Nanobody variants against a neutral zinc metallopeptidase

The target was a neutral zinc metallopeptidase from Alphaproteobacteria.

Target sequence: MARKIANAPSTAEMEAMARTALDRLPGRFTAQMGEIVLLVEEWPDKALLEGFGIENPLGLTGVYEGLPLTERSIEHSGTMPDRIRLFRRPILDEWAERGNETLEHLVAHVVIHEVGHHFGLSDEDMHALEDMAG

Starting nanobody, numbered sequentially along its chain: DVQLVESGGGLVQAGGSLRLSCAASGFTFNKYTMYWGRQAPGKGREWVSFIRWSGSLTAYASSVKGRFTISRDNAKNTLYLQMNNLKPEDTALYYCAKAFGTFAPDSPDSWGQGTQVTVSS

Predicted structure:
């Protein structure tokens, strides 16, 4: 069930999938998320890969940028927005290799896991949110 | 009921080798990226290596590149770390973890309890 690259969604389409997943989060989490910027880029940049020690750019599907929740004061909101950066080509490579789920489902899982970790969601909450995505 | 159980740690002389195992249950193992991390006494957590769900893609922290090899056996739901040419600075509690995708390698979903590796000079 490998998908052809010519039929692969654009960055804009992948952003819409990710935005849809974020919009499904319960309001208590979206209130905490009000300052998160979502970006979809083709590839991770060289500096980012070097910072993590990753040689193969396919090895990084996304990154969360911002202060850890434990270091961030609520009073910092609006001055240093956190960012979720998704990397389209690595995501498409993983999706094509899996061959057993929709891209929407994969993108939703990636985004929900990152948000869950950042905001301290329980495993139960994350599992429930992933089931809704899929 | 995610369970990650590490084993294979122990005391070893510098230059020696160890093979760590992580037995996984309570989730569909072959859907997840798997990680090894470690924590030395008095230090923060450090990612060591990760391997894509299929095994097709691996990555290593620069401190262990060329010495450690991550692998997985999806039929046995088991993750491995072959550690060669061990150094005293490799002394740490080693634990495995699971994540979906490869977001920020030091933020996985769930962690095992760990297995101690002690490298004597």
């Amino acid at each position: 069930m490998a998908r052809k690259i010519a039929n692969a969604p654009s960055t804009a389409e992948m952003e819409a999938m990710a935005r849809t997943a974020l919009d499904r989060l319960p309001g208590r989490f979206t209130a905490q998320m009000g300052e998160i910027v979502l970006l979809v880029e083709e590839w991770p940049d060289k500096a980012l890969l070097e910072g993590f020690g990753i040689e193969n750019p396919l090895g990084l599907t996304g990154v969360y940028e911002g202060l850890p929740l434990t270091e961030r004061s609520i009073e910092h909101s609006g001055t240093m927005p956190d960012r979720i950066r998704l990397f389209r080509r690595p995501i498409l490579d993983e999706w094509a290799e899996r061959g057993n789920e929709t891209l929407e489902h994969l993108v939703a899982h990636v985004v929900i896991h990152e948000v869950g970790h950042h905001f301290g969601l329980s495993d139960e909450d994350m599992h429930a949110l992933e089931d809704m995505a899929g | 009921d995610v369970q990650l159980v590490e084993s294979g740690g122990g005391l070893v002389q510098a230059g020696g080798s160890l093979r760590l195992s992580c037995a996984a249950s309570g989730f569909t193992f072959n859907k997840y990226t798997m990680y090894w991390g470690r924590q030395a006494p008095g230090k923060g957590r450090e990612w060591v290596s990760f391997i894509r769900w299929s095994g097709s893609l691996t990555a290593y922290a620069s401190s262990v590149k060329g010495r450690f090899t991550i692998s997985r056996d999806n039929a046995k739901n088991t993750l491995y770390l072959q550690m060669n040419n061990l150094k005293p600075e490799d002394t740490a509690l080693y634990y495995c973890a699971k994540a979906f995708g490869t977001f920020a390698p030091d933020s996985p979903d769930s962690w095992g309890q760990g297995t101690q590796v002690t490298v004597s000079s």

All structures and binding effects described here came from computation, and none was measured.

The first trial changed the binder in two places, p.Lys31Gln/p.Phe100Gln. The backbone of Lys31, in CDR1, had hydrogen-bonded to target Arg98, while Phe100, in CDR3, lay against the target's helical residues Arg98, Leu106, His109, Val110 and His113. The result was a large predicted loss. The binder could not be placed reliably, so no contacts explained it.

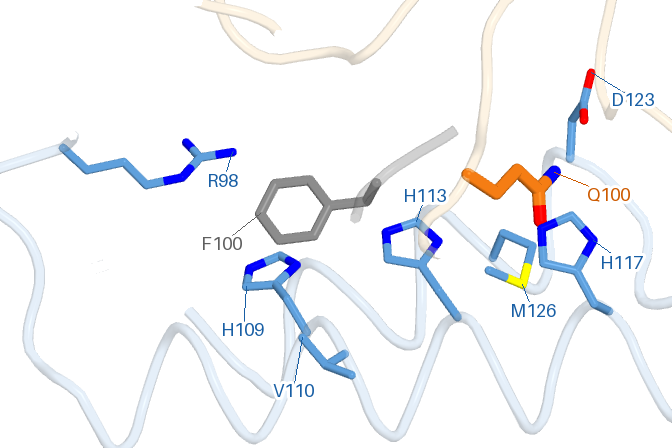
The p.Phe100Gln site, with the old side chain gray, the new one orange, and target residues including Arg98, His109 and His113 blue. The close-ups each come from a single predicted structure, whose polar contacts are dashed; the description keeps to bonds found in a majority of the models.

Trial 2 made p.Phe100Gln alone, removing the same ring from that helical patch. Predicted affinity was far lower than for the parent sequence, again without a dependable complex. This mutation was enough by itself, probably because a flexible amide could not replace an aromatic ring against target Leu106 and Val110.

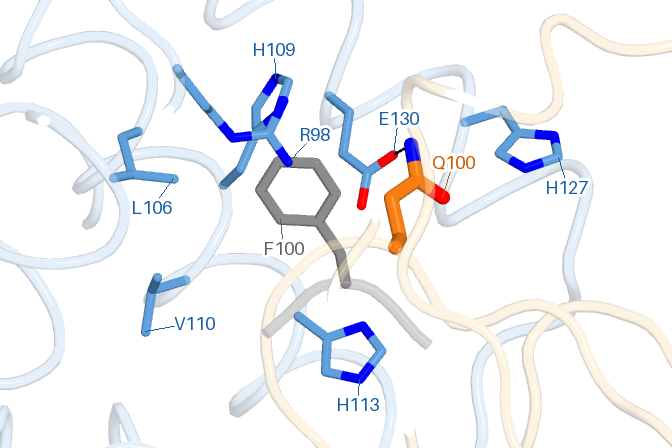
The p.Phe100Gln site among target Arg98, Leu106, His109, Val110 and His113.

Trial 3 brought p.Leu57Asn/p.Ala59Leu into CDR2. Leu57 had rested on target Asn56, Leu58 and Gly59, whereas Ala59 had no steady partner. The variant was expected to be a much weaker binder. Its position on the target was uncertain, and either lost packing or added bulk might have been responsible.

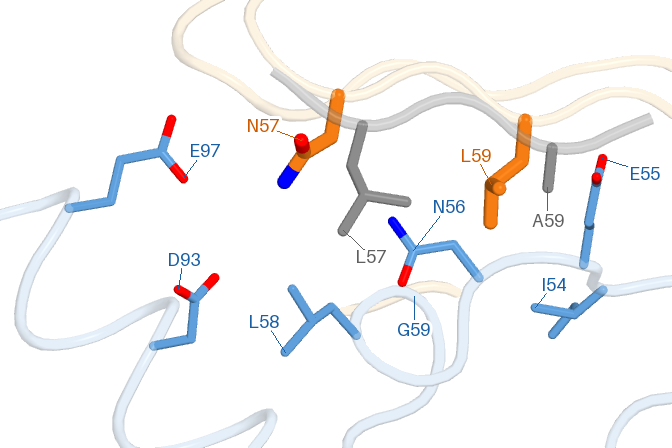
The p.Leu57Asn/p.Ala59Leu sites near target Ile54, Asn56, Leu58 and Gly59.

In trial 4, p.Leu57Ala shortened the same leucine, which touched target Asn56, Leu58 and Gly59. The predicted effect was strongly negative. No trustworthy arrangement emerged, but since alanine is also nonpolar, leucine's reach seemed to matter.

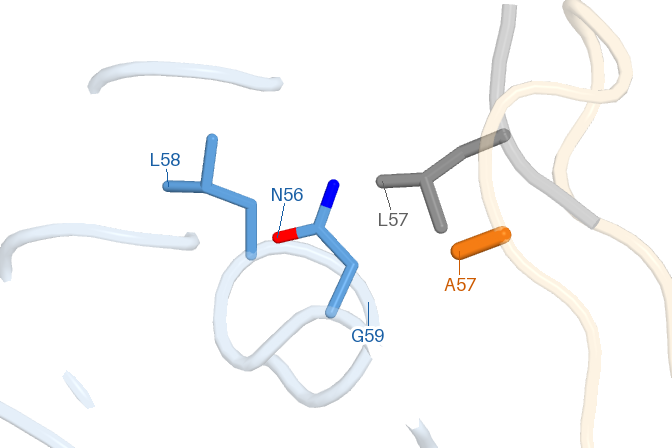
The p.Leu57Ala site beside target Asn56, Leu58 and Gly59.

Trial 5, p.Phe50Glu, replaced a CDR2 ring that leaned on target Ile54 and Gly59. By the model, this variant was far less likely to bind. Its contacts could not be established, though burying a charge against that nonpolar surface would plausibly have been costly.

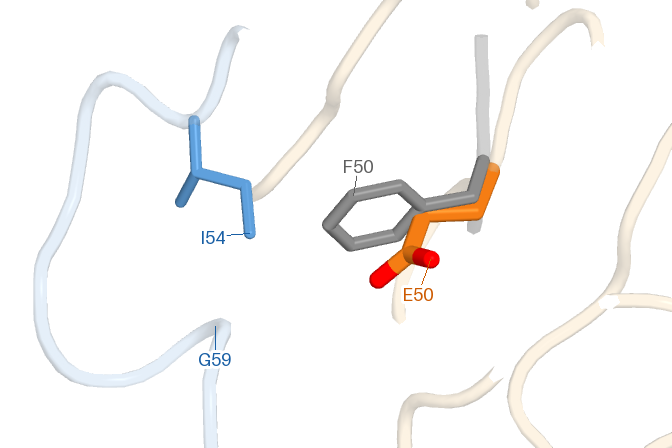
The p.Phe50Glu site with target Ile54 and Gly59.

Trial 6 combined p.Ser56Arg/p.Phe103Gly. Ser56 had hydrogen-bonded to target Glu97, and Phe103 had nestled among target Gly62, Val63, Ile84, Leu86, Val110 and Glu114. Predicted affinity was lower, and the binding geometry was unresolved. Arginine may have crowded a small site, or glycine may have left CDR3 too loose.

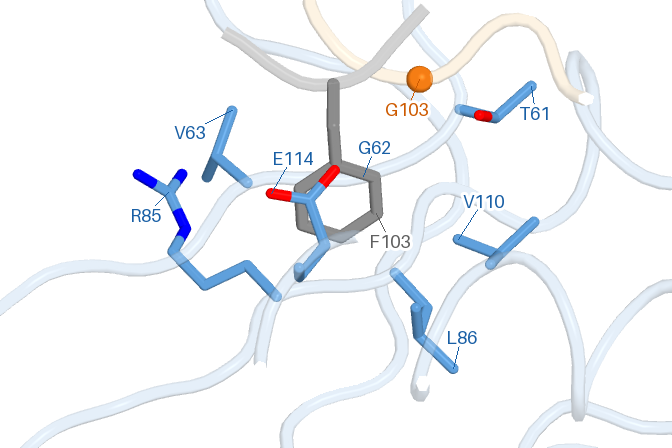
The p.Phe103Gly site with target Gly62, Val63, Leu86, Val110 and Glu114.

Trial 7 was p.Ser54Asp/p.Ser110Asn. Ser54 had also hydrogen-bonded to target Glu97, while Ser110 only grazed target Asp123. A large predicted loss followed, leaving the starting nanobody as the parent sequence. Repulsion between the new aspartate and target Glu97 was a reasonable suspicion, but there was no reliable structure or single mutation to check it.

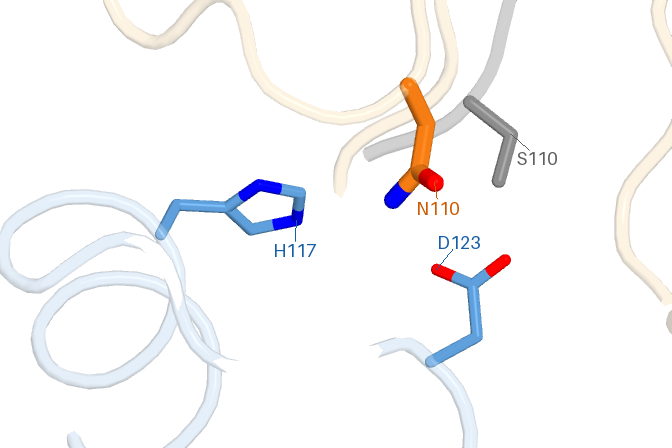
The p.Ser110Asn site near target His117 and Asp123.

Trial 8 introduced p.Trp53His/p.Gly101Val. Trp53 had covered target Glu94, Glu97 and Arg98, and Gly101 had scarcely reached target Thr61 and Glu94. Predicted affinity was higher, and this became the parent sequence. His53 kept contact with target Glu97 and Arg98, Val101 met target Thr61, Leu106 and Val110, and binder Lys31 gained a salt bridge to target Glu101. Valine plausibly filled a hydrophobic gap, although the credit belonged to the pair.

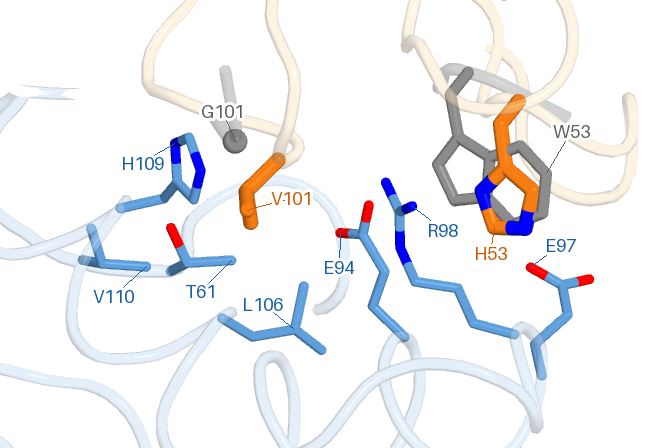
The p.Trp53His/p.Gly101Val sites with target Thr61, Glu97, Arg98, Leu106 and Val110.

Trial 9 tested p.Val101Gln/p.Phe103Gln. Val101 sat against target Thr61, Leu106 and Val110, and Phe103 now lay on target His109, Val110 and His113. The predicted effect was negative. Gln101 touched target Leu106, His109 and Val110 and hydrogen-bonded to the His109 backbone, while Gln103 bonded to target His113. Those bonds perhaps failed to repay the cost of stripping water from two amides.

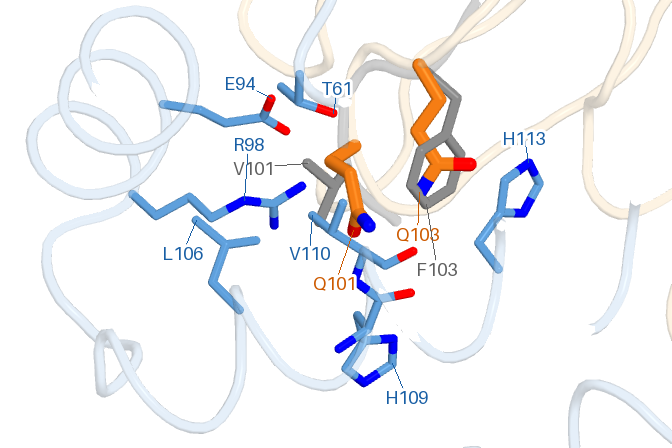
The p.Val101Gln/p.Phe103Gln sites among target Leu106, His109, Val110 and His113.

Trial 10, p.Phe50His, altered the ring that in this parent sequence touched target Gly59. The variant was expected to be a weaker binder. His50 only brushed target Ile54 and Gly59, and binder Trp47 lost its hydrogen bond to the backbone of target Phe52. Together with the glutamate variant, this suggested that position 50 needed nonpolar bulk.

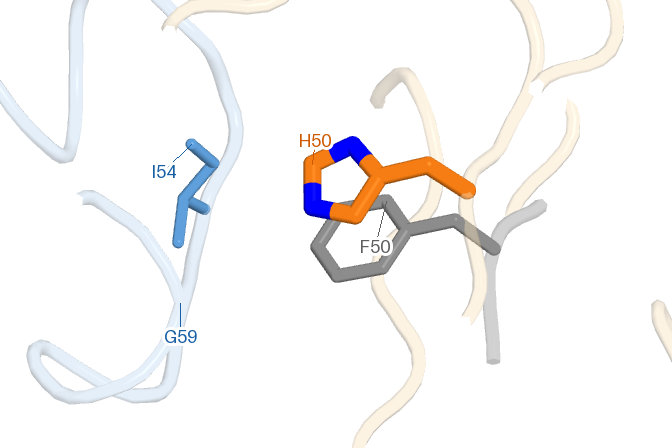
The p.Phe50His site beside target Ile54 and Gly59.

In trial 11, p.Asp109Ala removed a CDR3 carboxylate that lay near the like charge of target Glu130. Predicted affinity was essentially unchanged, and the parent sequence stayed. Ala109 touched target Met126, but apparently neither that contact nor the relief of repulsion counted for much.

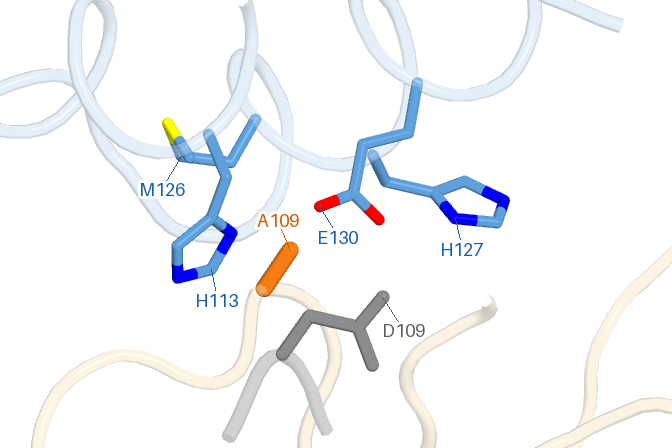
The p.Asp109Ala site with target His113, Met126, His127 and Glu130.

Trial 12 paired p.Phe100Tyr/p.Ala104Ser. Phe100 had contacted target Arg98, His105, Leu106 and His109, with its backbone bonded to Arg98, and Ala104 had touched target Phe52. This gave a predicted gain, and both mutations were carried forward. Tyr100 kept the backbone bond and added a hydrogen bond to target Glu101, which lost its salt bridge to binder Lys31. Ser104 stayed against target Phe52. A hydroxyl on a retained ring may have suited the patch's acidic edge, but the serine could also have contributed.

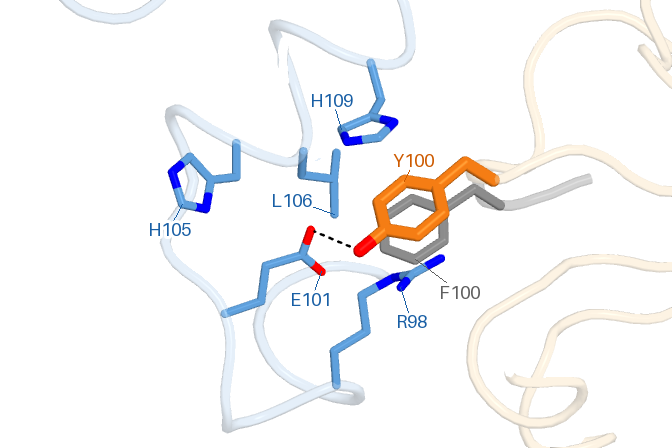
The p.Phe100Tyr site among target Arg98, Glu101, His105, Leu106 and His109.

Trial 13 made p.Phe103Val, replacing a ring that by then contacted target Thr61, Gly62, Val63, Val110 and Glu114. By the model, the variant was more likely to bind, and it became the parent sequence. Val103 touched only target His113. However, binder Tyr100 gained contact with target His105, and binder Val101 traded target Thr61 for Glu94 and His109. The smaller side chain may have let CDR3 settle against the helices, even though binder Thr102 lost a backbone-to-backbone bond with target Thr61.

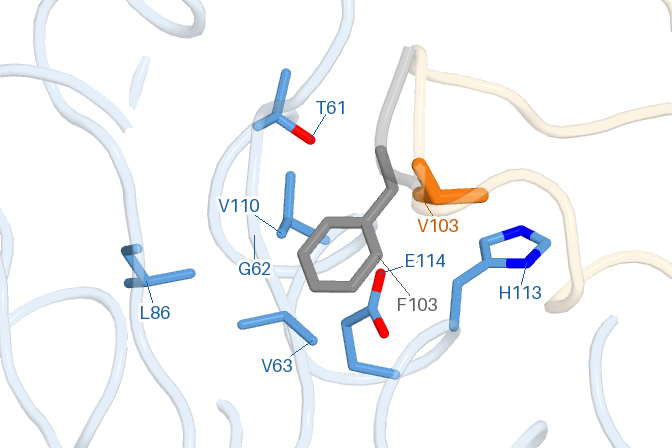
The p.Phe103Val site with target Thr61, Val63, Val110, His113 and Glu114.

Trial 14 was p.Ser56His/p.Leu57Ser. Ser56 had hydrogen-bonded to target Glu97, and Leu57 had rested on target Asn56, Leu58 and Gly59. The outcome was a predicted loss. His56 hardly reached target Glu97, and Ser57 took over that hydrogen bond in place of leucine's contacts. Lost packing seemed a likely cause, as with the other replacements of Leu57, though histidine may have shared the blame.

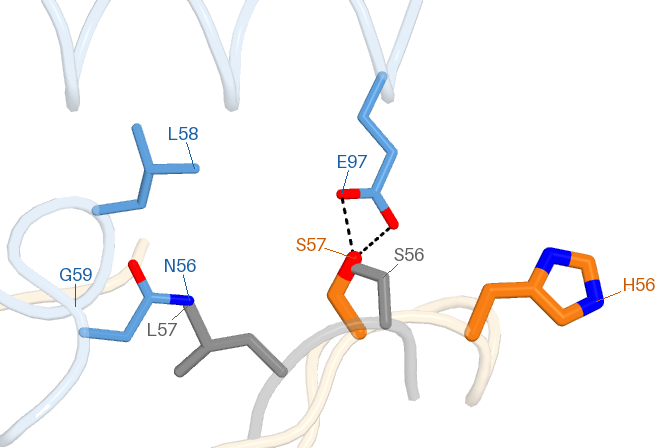
The p.Ser56His/p.Leu57Ser sites near target Asn56, Leu58, Gly59 and Glu97.

Trial 15 introduced p.Ser104Asp/p.Ser107Ala. Ser104 had touched target Phe52 and hydrogen-bonded to target Glu114, while Ser107 lay against target His117. The predicted effect was about neutral, and neither mutation was kept. Asp104 still met target Phe52 but put a negative charge near Glu114, and Ala107 contacted target His113 and His117. The effects may have cancelled, or both may have been small.

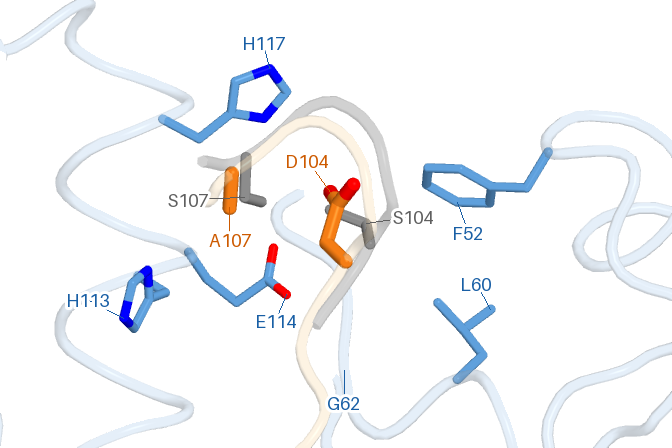
The p.Ser104Asp/p.Ser107Ala sites with target Phe52, His113, Glu114 and His117.

The best design overall came from trial 13 and carried p.Trp53His/p.Phe100Tyr/p.Gly101Val/p.Phe103Val/p.Ala104Ser. Its predicted affinity was far higher than the starting nanobody's, and its interface was modelled with confidence.

Final sequence: DVQLVESGGGLVQAGGSLRLSCAASGFTFNKYTMYWGRQAPGKGREWVSFIRHSGSLTAYASSVKGRFTISRDNAKNTLYLQMNNLKPEDTALYYCAKAYVTVSPDSPDSWGQGTQVTVSS

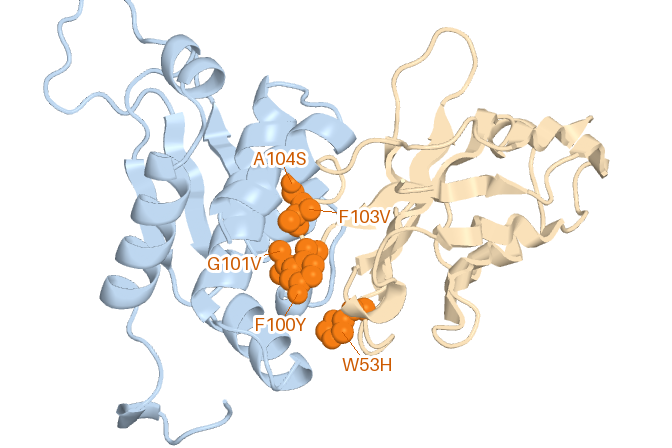
The whole final complex, with the target pale blue, the binder pale orange, and side chains that differ from the start as orange spheres.

For this target, the predictions favored a binder whose CDR3 lay along the helices, with an aromatic ring at position 100 and compact nonpolar side chains at 101 and 103. In the best design, Tyr100 also hydrogen-bonded to target Glu101, Thr102 to target Glu94, and Ser104 to target Glu114. Of the retained mutations, only the valine at 103 was tested alone.

In CDR2, they favored phenylalanine at 50 and leucine at 57, covering the surface around target Gly59. The target's acidic helix was met by binder Arg52, never varied, which formed salt bridges with target Asp93, Glu94 and Glu97. Histidine at 53 and small hydrogen-bonding serines at 54 and 56 gathered around that same Glu97.

The predictions argued most clearly against glutamine at binder position 100, polar replacements at 50 and a shortened side chain at 57. On the weaker evidence of paired mutations, they also disfavored an acid at 54, bulk at 56, glutamine at 101 or 103, and glycine at 103.